# Reading an antibody interface with ThiS

A cysteine on a short helix sits in the middle of this binding site, with basic side chains to one side and hydrophobic patches nearby. It belongs to the thiamine biosynthesis protein ThiS from Desulfitibacter, and the binder is an antibody Fv.

Target sequence: MLKIKLSLSGSLRHIYEDKQSEIVIEVQNPTTVRKLLCSIGINPIVVARVFVNGKCESKDYLIATDEEIVLLGPLAGG

Starting design: VH: QVQLVESGGGVVQPGRSLRLSCAASGFTFSDHVMHWVRQAPGKGLEWVALIGLLESYKYYSDSVKGRFTISRDNSKNTLYLQLKSLRPDDTAVYYCVGRQYPGDNWLEIHWGQGTLVTVSS VL: DIQMTQSPSSLSASIGDRVTITCRASRHVYKTVNWYQHKPGRAPKLLIYEASKLQAGVPSRFSGSGSGTDFTFTISSLQPEDFATYYCQQDYGSKSAFGGGTKVDIK

Co-folded model of the target and the binder:
């Protein structure tokens, strides 16, 4: 059982205004950031940056431990 | 071969219920975000609902919210749509759709051929 | 909910013509717009995703552009197999919506 904390930042806050800005998700097995997004109904194409414990990672990063992940949406104005 | 096969459509009276099923084969069903899309006779496509990989993450169009319930059983590779309080304007062909994003520049998408629901007026 | 206003609702064109279809979203949707082709008796077929990305196996005569609220779909040289109804779809946030469709008929 992995406990993952997702934080929606930047433009994702208004793209997903129906969601909490911080979401705690429990999964049984290691999963990629991309699959986790799909699991909770977030479209991966609007996630521009992924930060895992403060480090920039790709959406293909494998989450294998309890982690804090910050998601950043597309650039404003564009 | 990739297949999505819808079933459970038919003719029903207004106010009644139906349960649609969509059987998946030839791909990893549990990795796909699943959708229902419908098309009423002579009308365009209308998005109905989606369900994430986790059962608890479900979203509905305003036209069906509170009346329809989307669900999935990954052990049976099957998507469901429970249609309650049916109205004549729910008459449509209902399509099952599976979507996956294997990479940033790759969208995997599968469509069924549809099942017809007719709600008699 | 976000509405997609698609125009024109229908058009007639000859083989070899350049065909242009537009969609306008009721609010800013970034590049979360897809384009589908739909022929009677068949499932819809995805042609373009993320406003401008060509789906695998789709001919290069199909293209898309736009961001924000205004989106354009183009067939550079219409072929006999392209007579169909075309739909834009926004994929913004937790919900989705299709445009009203554009029926492309032979002139």
């Amino acid at each position: 059982m992995l406990k993952i904390k997702l934080s929606l930042s930047g433009s994702l806050r208004h793209i997903y205004e129906d969601k909490q800005s911080e979401i705690v998700i429990e999964v049984q097995n290691p999963t990629t950031v991309r699959k986790l997004l799909c699991s909770i109904g977030i479209n991966p194409i609007v996630v521009a940056r992924v930060f895992v414990n403060g480090k920039c990672e790709s959406k293909d990063y494998l989450i294998a431990t309890d982690e804090e992940i910050v998601l950043l949406g597309p650039l404003a104005g564009g | 071969q990739v297949q999505l096969v819808e079933s459970g459509g038919g003719v029903v009276q207004p106010g009644r219920s139906l349960r649609l099923s969509c059987a998946a084969s030839g791909f990893t069903f549990s990795d796909h975000v699943m959708h229902w899309v419908r098309q009423a006779p002579g009308k365009g496509l209308e998005w109905v609902a989606l369900i994430g990989l986790l059962e608890s993450y479900k979203y509905y169009s305003d036209s069906v919210k509170g009346r329809f319930t989307i669900s999935r059983d990954n052990s049976k590779n099957t998507l469901y749509l429970q249609l309650k309080s049916l109205r004549p304007d729910d008459t449509a062909v209902y399509y099952c759709v599976g979507r996956q994003y294997p990479g940033d520049n790759w969208l995997e998408i599968h469509w069924g051929q549809g099942t017809l629901v007719t709600v008699s007026s | 909910d976000i509405q997609m206003t698609q125009s024109p609702s229908s058009l007639s064109a000859s083989i070899g013509d350049r065909v242009t279809i537009t969609c306008r979203a009721s609010r800013h949707v970034y590049k979360t717009v897809n384009w589908y082709q739909h022929k009677p008796g068949r499932a819809p077929k995805l042609l373009i995703y993320e406003a401008s990305k060509l789906q695998a196996g789709v001919p290069s005569r199909f293209s898309g552009s736009g961001s924000g609220t205004d989106f354009t779909f183009t067939i550079s040289s219409l072929q006999p197999e392209d007579f169909a109804t075309y739909y834009c779809q926004q994929d913004y946030g937790s919900k989705s919506a299709f445009g009203g469709g554009t029926k492309v008929d032979i002139k």

Numbering runs sequentially along each chain, without an antibody scheme. All structures and binding effects here are computed, not measured, and may be mistaken.

At the start, heavy V33, L53, L54 and Y57 cover the target helix around C38, while heavy D31 and D104 pair with basic target residues. Heavy Y101 lies against target P44 and I45, and the light chain reaches target I15, D18 and I45. Each design modifies the current lead, the best so far, and its substitutions are kept only if predicted binding improves.

## The edge of heavy CDR3

Does heavy G103E sacrifice binding strength? No, predicted strength improves. The glycine only grazes target R34, and so does the glutamate, so direct contacts do not explain the gain. A negative charge may suit this basic neighborhood, but that is a guess. The design becomes the current lead.

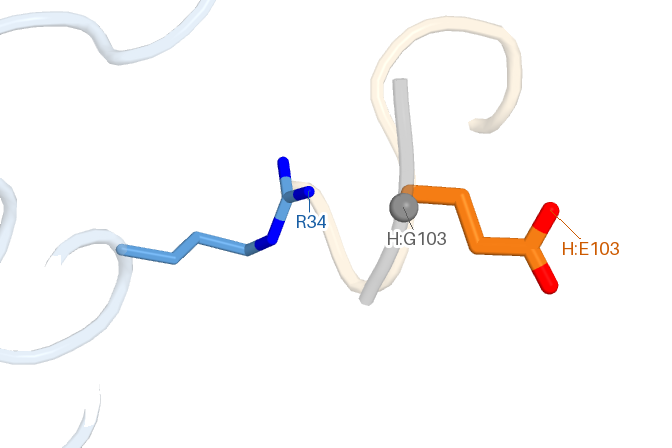
Heavy G103E beside target R34, with the old side chain in gray, the new one in orange and the target in blue. Each close-up shows one of several predicted models, with close polar atoms joined by dashes; the text follows the consensus of the predictions, so the two can differ.

## Heavy CDR2 and the CDR3 loops around the target helix

If the binder carried heavy L53M + heavy Y57D + light G93Y, would its binding get stronger? No, it is predicted to weaken greatly. In the current lead, heavy L53 rests on target K35, C38 and S39, heavy Y57 covers target I40, and light G93 skims target I15 and Y16. The variant cannot be placed reliably on the target, so its contacts are unknown and no single substitution can be blamed.

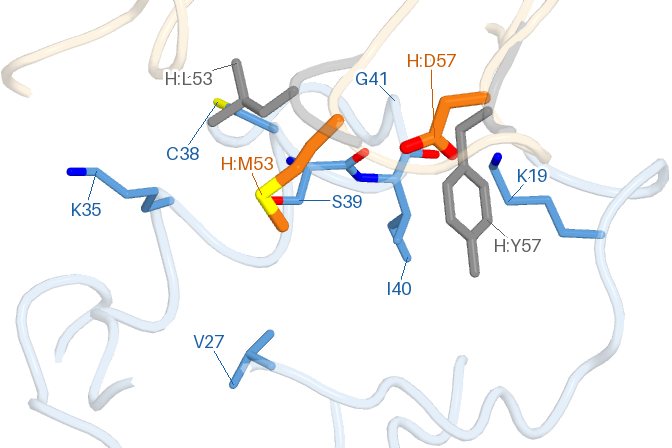
Heavy L53M + Y57D laid onto the earlier design's pose, near target K35, C38, S39 and I40.

Is heavy G52E + light D91F + light G93A worth pursuing for binding? No, it is predicted to bind much worse. Where the old residues made only glancing contact, heavy E52 presses on target G41 and light F91 forms a backbone hydrogen bond to target N43. Light A93 remains peripheral, and heavy P102 gains a backbone bond to target R34.

However, heavy V33 leaves target C38, and heavy L53 loses its backbone bonds to target C38 and S39. The glutamate may wedge the loop off the helix, though this design does not isolate it.

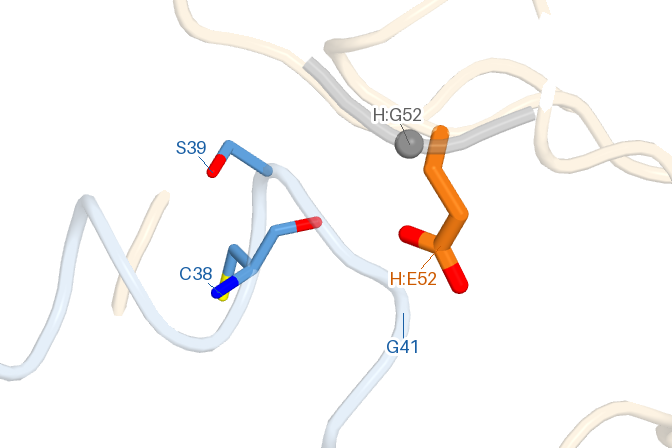
Heavy G52E with target C38, S39 and G41.

Relative to the current lead, is heavy Y59V a tighter or a looser binder? Far looser, by prediction. The tyrosine hydrogen-bonds to target K19, whereas the short, nonpolar valine finds no lasting partner. Heavy Y57 picks up target G41, but heavy L53 and L54 lose their backbone bonds to the helix. This suggests that the tyrosine helps seat the whole loop.

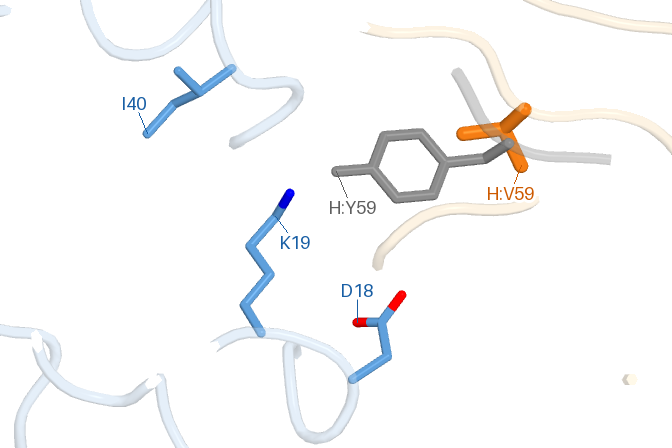
Heavy Y59V with target D18, K19 and I40.

Does heavy G52A + P102Y + N105D sacrifice binding strength? No, predicted strength improves greatly. Heavy A52 sets its methyl group against target I40, where glycine hardly engaged the helix. Heavy Y102 makes a backbone hydrogen bond to target R34, which the proline only brushed. Heavy D105, replacing an unengaged asparagine, forms salt bridges with target R34 and K59 and leans on target P44.

Those salt bridges are taken over from heavy D104, and heavy L53 gives up its backbone bond to target S39. Meanwhile, heavy Y101 meets target R34, and both it and the light D91 backbone gain hydrogen bonds to target N43. A closer fit and a better placed acid are plausible reasons, but the credit belongs to the set. All three substitutions join heavy G103E in the current lead.

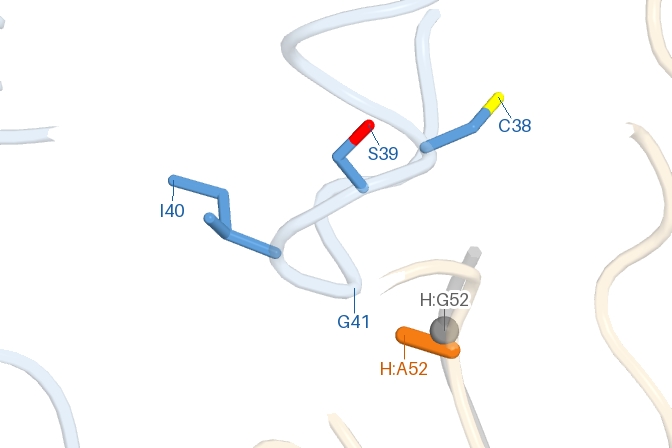
Heavy G52A with target C38, S39, I40 and G41.

## Light CDR3 and heavy CDR2 near target D18, K19 and I40

If the binder carried light S94I, would its binding get stronger? No, it is expected to weaken instead. Serine hydrogen-bonds to target D18, and isoleucine trades that bond for nonpolar contact with target I15 and Y16. Other contacts shift too: light Y30 leaves target I15, and heavy Y59 switches from target K19 to the I40 backbone. The added packing apparently fails to repay the polar contacts lost.

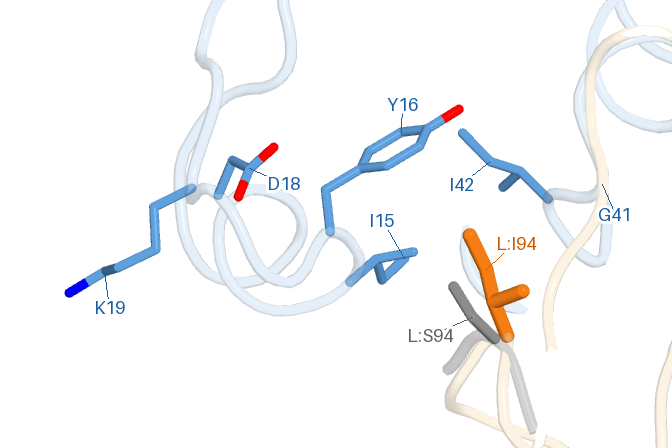
Light S94I with target I15, Y16, D18 and K19.

Is heavy Y59L worth pursuing for binding? No, its computed binding is worse. Leucine cannot replace the tyrosine's hydrogen bond to target K19 and merely brushes target D18. Heavy L53 also loses its backbone bond to target C38. As with valine, the disturbance seems to travel along the loop.

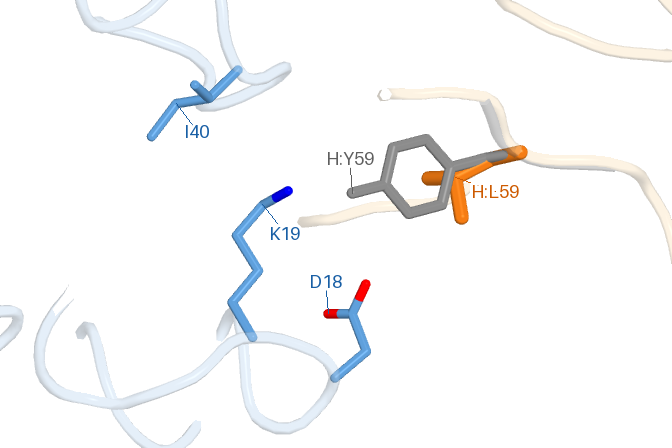
Heavy Y59L with target D18, K19 and I40.

Next to the current lead, is light G93Y tighter or looser? Much looser, as modelled. Glycine sits lightly beside target I15, Y16 and G41. Tyrosine does settle against target I15, but light Y30 loses that same partner, light S94 loses target D18, and heavy D105 comes off target P44. The ring probably takes up room that the surrounding interface needs.

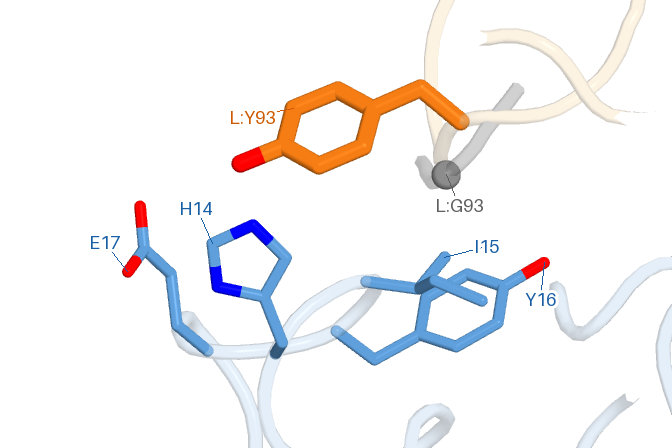
Light G93Y with target H14, I15, Y16 and E17.

Does heavy Y57E sacrifice binding strength? Yes, predicted strength falls. Glutamate keeps the tyrosine's contact with target I40 and adds a salt bridge to target K19, yet the backbone bond from heavy L53 to target C38 disappears. Exposed salt bridges often yield little because water competes for both charges, and a broad ring may cover the isoleucine better.

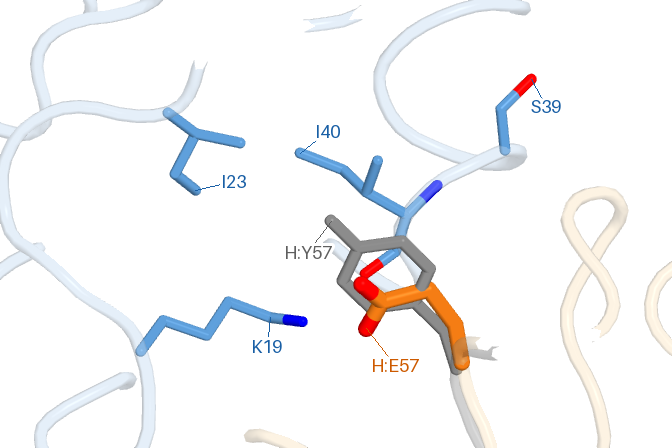
Heavy Y57E with target K19, I23, S39 and I40.

If the binder carried heavy A52F, would its binding get stronger? No, it is predicted to weaken sharply. Alanine fits against target I40, while phenylalanine lands on target G41. Heavy L53 loses its backbone bond to target C38, and heavy Y101 loses its contact with target R34 and its hydrogen bond to target N43. The resemblance to the earlier glutamate suggests there is space here only for a small side chain.

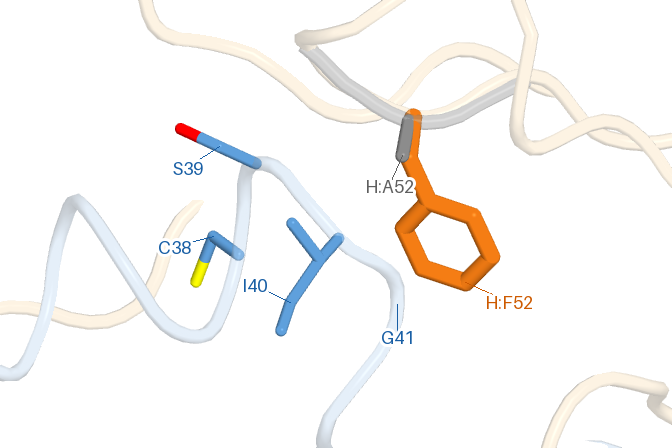
Heavy A52F with target C38, S39, I40 and G41.

## The target face from R34 to V46

Is heavy Y59I + heavy Y101H + light G93D worth pursuing for binding? No, it is expected to bind far worse. Heavy H101 stays on target P44 and I45 but lacks the tyrosine's contacts with target R34 and N43. Heavy I59 drops the bond to target K19. Light D93 moves onto target I15, with the same losses nearby that tyrosine produced there. Any of the three could contribute.

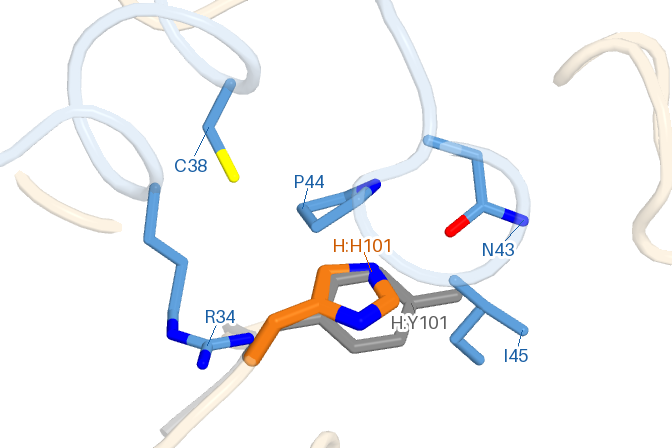
Heavy Y101H with target R34, N43, P44 and I45.

Compared with the current lead, is heavy D31P a tighter or a looser binder? Looser, in the prediction. Aspartate forms a salt bridge with target K35, while proline makes no stable contact. With little else changing, the missing charge pair is the simplest explanation, although proline could also constrain the loop.

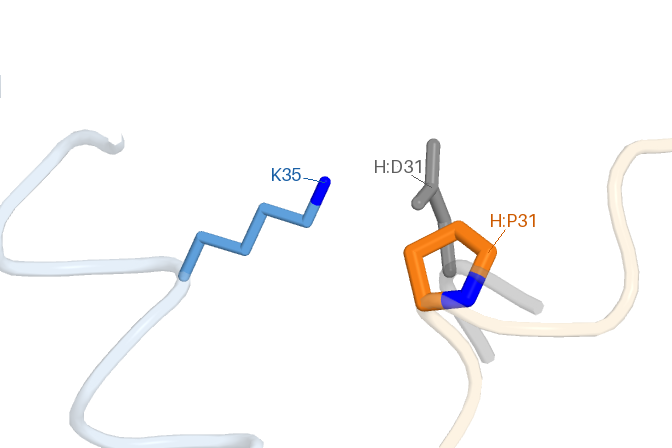
Heavy D31P with target K35.

Does heavy Y59R + heavy Y101L + light T32M sacrifice binding strength? Yes, the predicted loss is large. Heavy R59 pairs with target D18 but puts a positive charge beside target K19, formerly a hydrogen-bond partner. Heavy L101 keeps target P44 and gives up R34, N43 and I45. Light M32 reaches target V46, which threonine only skimmed, while light D91 loses its bond to target N43. Repulsion and reduced coverage may both matter, but they cannot be separated here.

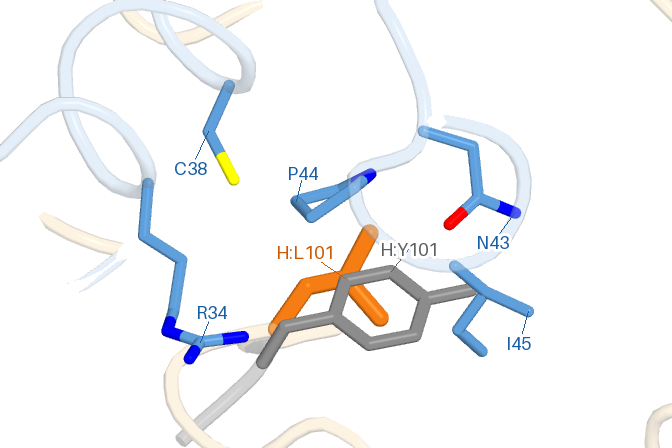
Heavy Y101L with target R34, N43, P44 and I45.

## The rim of the interface

If the binder carried light Y30H, would its binding get stronger? No, predicted binding stays about the same. Tyrosine touches target I15 and P74, and the smaller histidine retains only P74. Contact between this position and target I15 therefore looks dispensable, so its loss probably does not explain the earlier setbacks on its own. The current lead keeps tyrosine.

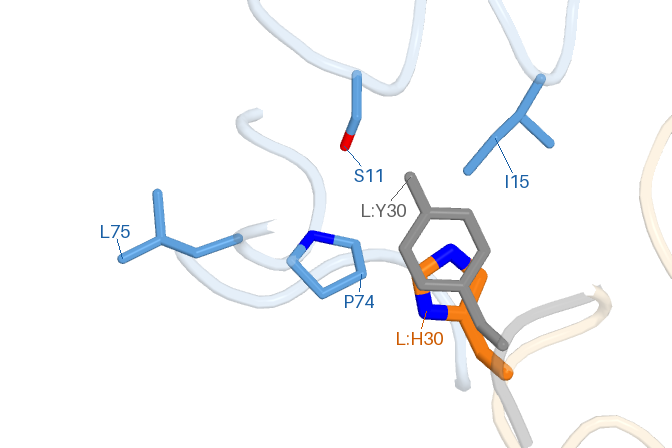
Light Y30H with target S11, I15, P74 and L75.

Is heavy E103F worth pursuing? Not for binding, which is essentially unchanged in the prediction. Both side chains only graze target R34 and D60. Since a neutral ring does as well as an acid, charge is an unlikely reason for the gain from heavy G103E. Replacing a flexible glycine may simply steady the loop. The glutamate stays.

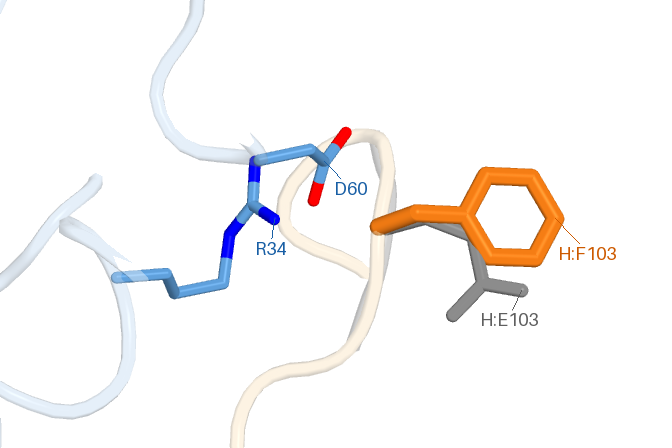
Heavy E103F with target R34 and D60.

Relative to the current lead, is heavy I109V + light T32I + light G93N tighter or looser? Looser, as computed. Heavy position 109 has no persistent target contact in either form. Light I32 turns glancing contact into packing against target I45 and V46, and light N93 does likewise with target I15 and Y16. Light S94, however, abandons target D18 for the G41 backbone. This echoes tyrosine and aspartate at light position 93, though the other substitutions may share the blame.

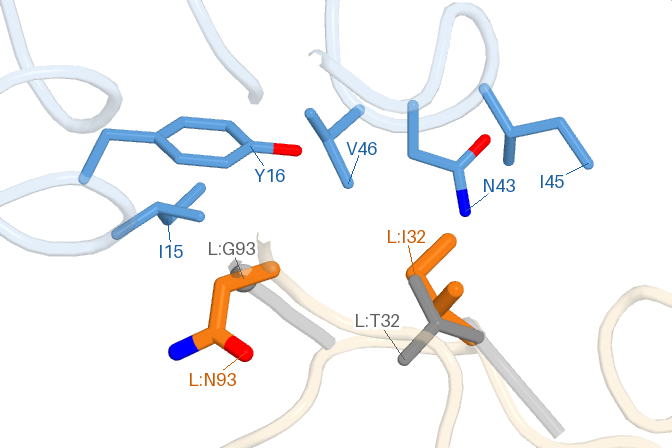
Light T32I + G93N with target I15, Y16, N43, I45 and V46.

## The whole interface

The best design overall carries heavy G52A + P102Y + G103E + N105D with an unchanged light chain. It is predicted to bind far better than the start, and its interface is modelled with confidence.

Final design: VH: QVQLVESGGGVVQPGRSLRLSCAASGFTFSDHVMHWVRQAPGKGLEWVALIALLESYKYYSDSVKGRFTISRDNSKNTLYLQLKSLRPDDTAVYYCVGRQYYEDDWLEIHWGQGTLVTVSS VL: DIQMTQSPSSLSASIGDRVTITCRASRHVYKTVNWYQHKPGRAPKLLIYEASKLQAGVPSRFSGSGSGTDFTFTISSLQPEDFATYYCQQDYGSKSAFGGGTKVDIK

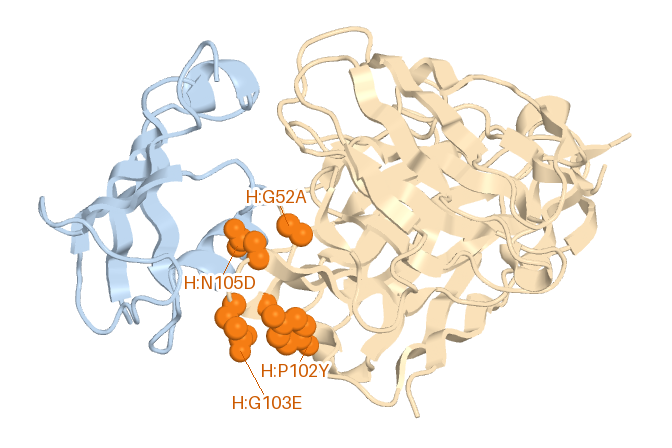
The final complex, with the target in pale blue, the binder in pale orange and the side chains that differ from the start as orange spheres.

The predictions favor a binder that holds heavy CDR2 close to the target helix, with the heavy L53 and L54 backbones bonded to target C38 and S39. That fit goes with a small residue such as alanine at heavy 52, a tyrosine at heavy 57 over target I40, and a tyrosine at heavy 59 reaching target K19.

On the basic face, they favor acids at heavy 31 for target K35 and at heavy 105 for target R34 and K59. Heavy Y101 spans target R34 and N43 to I45, beside the backbone bond from heavy Y102, although the evidence for heavy 101, 102 and 105 comes only from combined substitutions. In the light chain, they favor glycine at 93 and a serine at 94 bonded to target D18.

Heavy 103 accepts either glutamate or phenylalanine, and light 30 tolerates histidine. The changes to avoid are bulk at heavy 52 or light 93, aliphatic replacements at heavy 59, and new contacts that come at the expense of the hydrogen bonds to target C38, D18 and K19.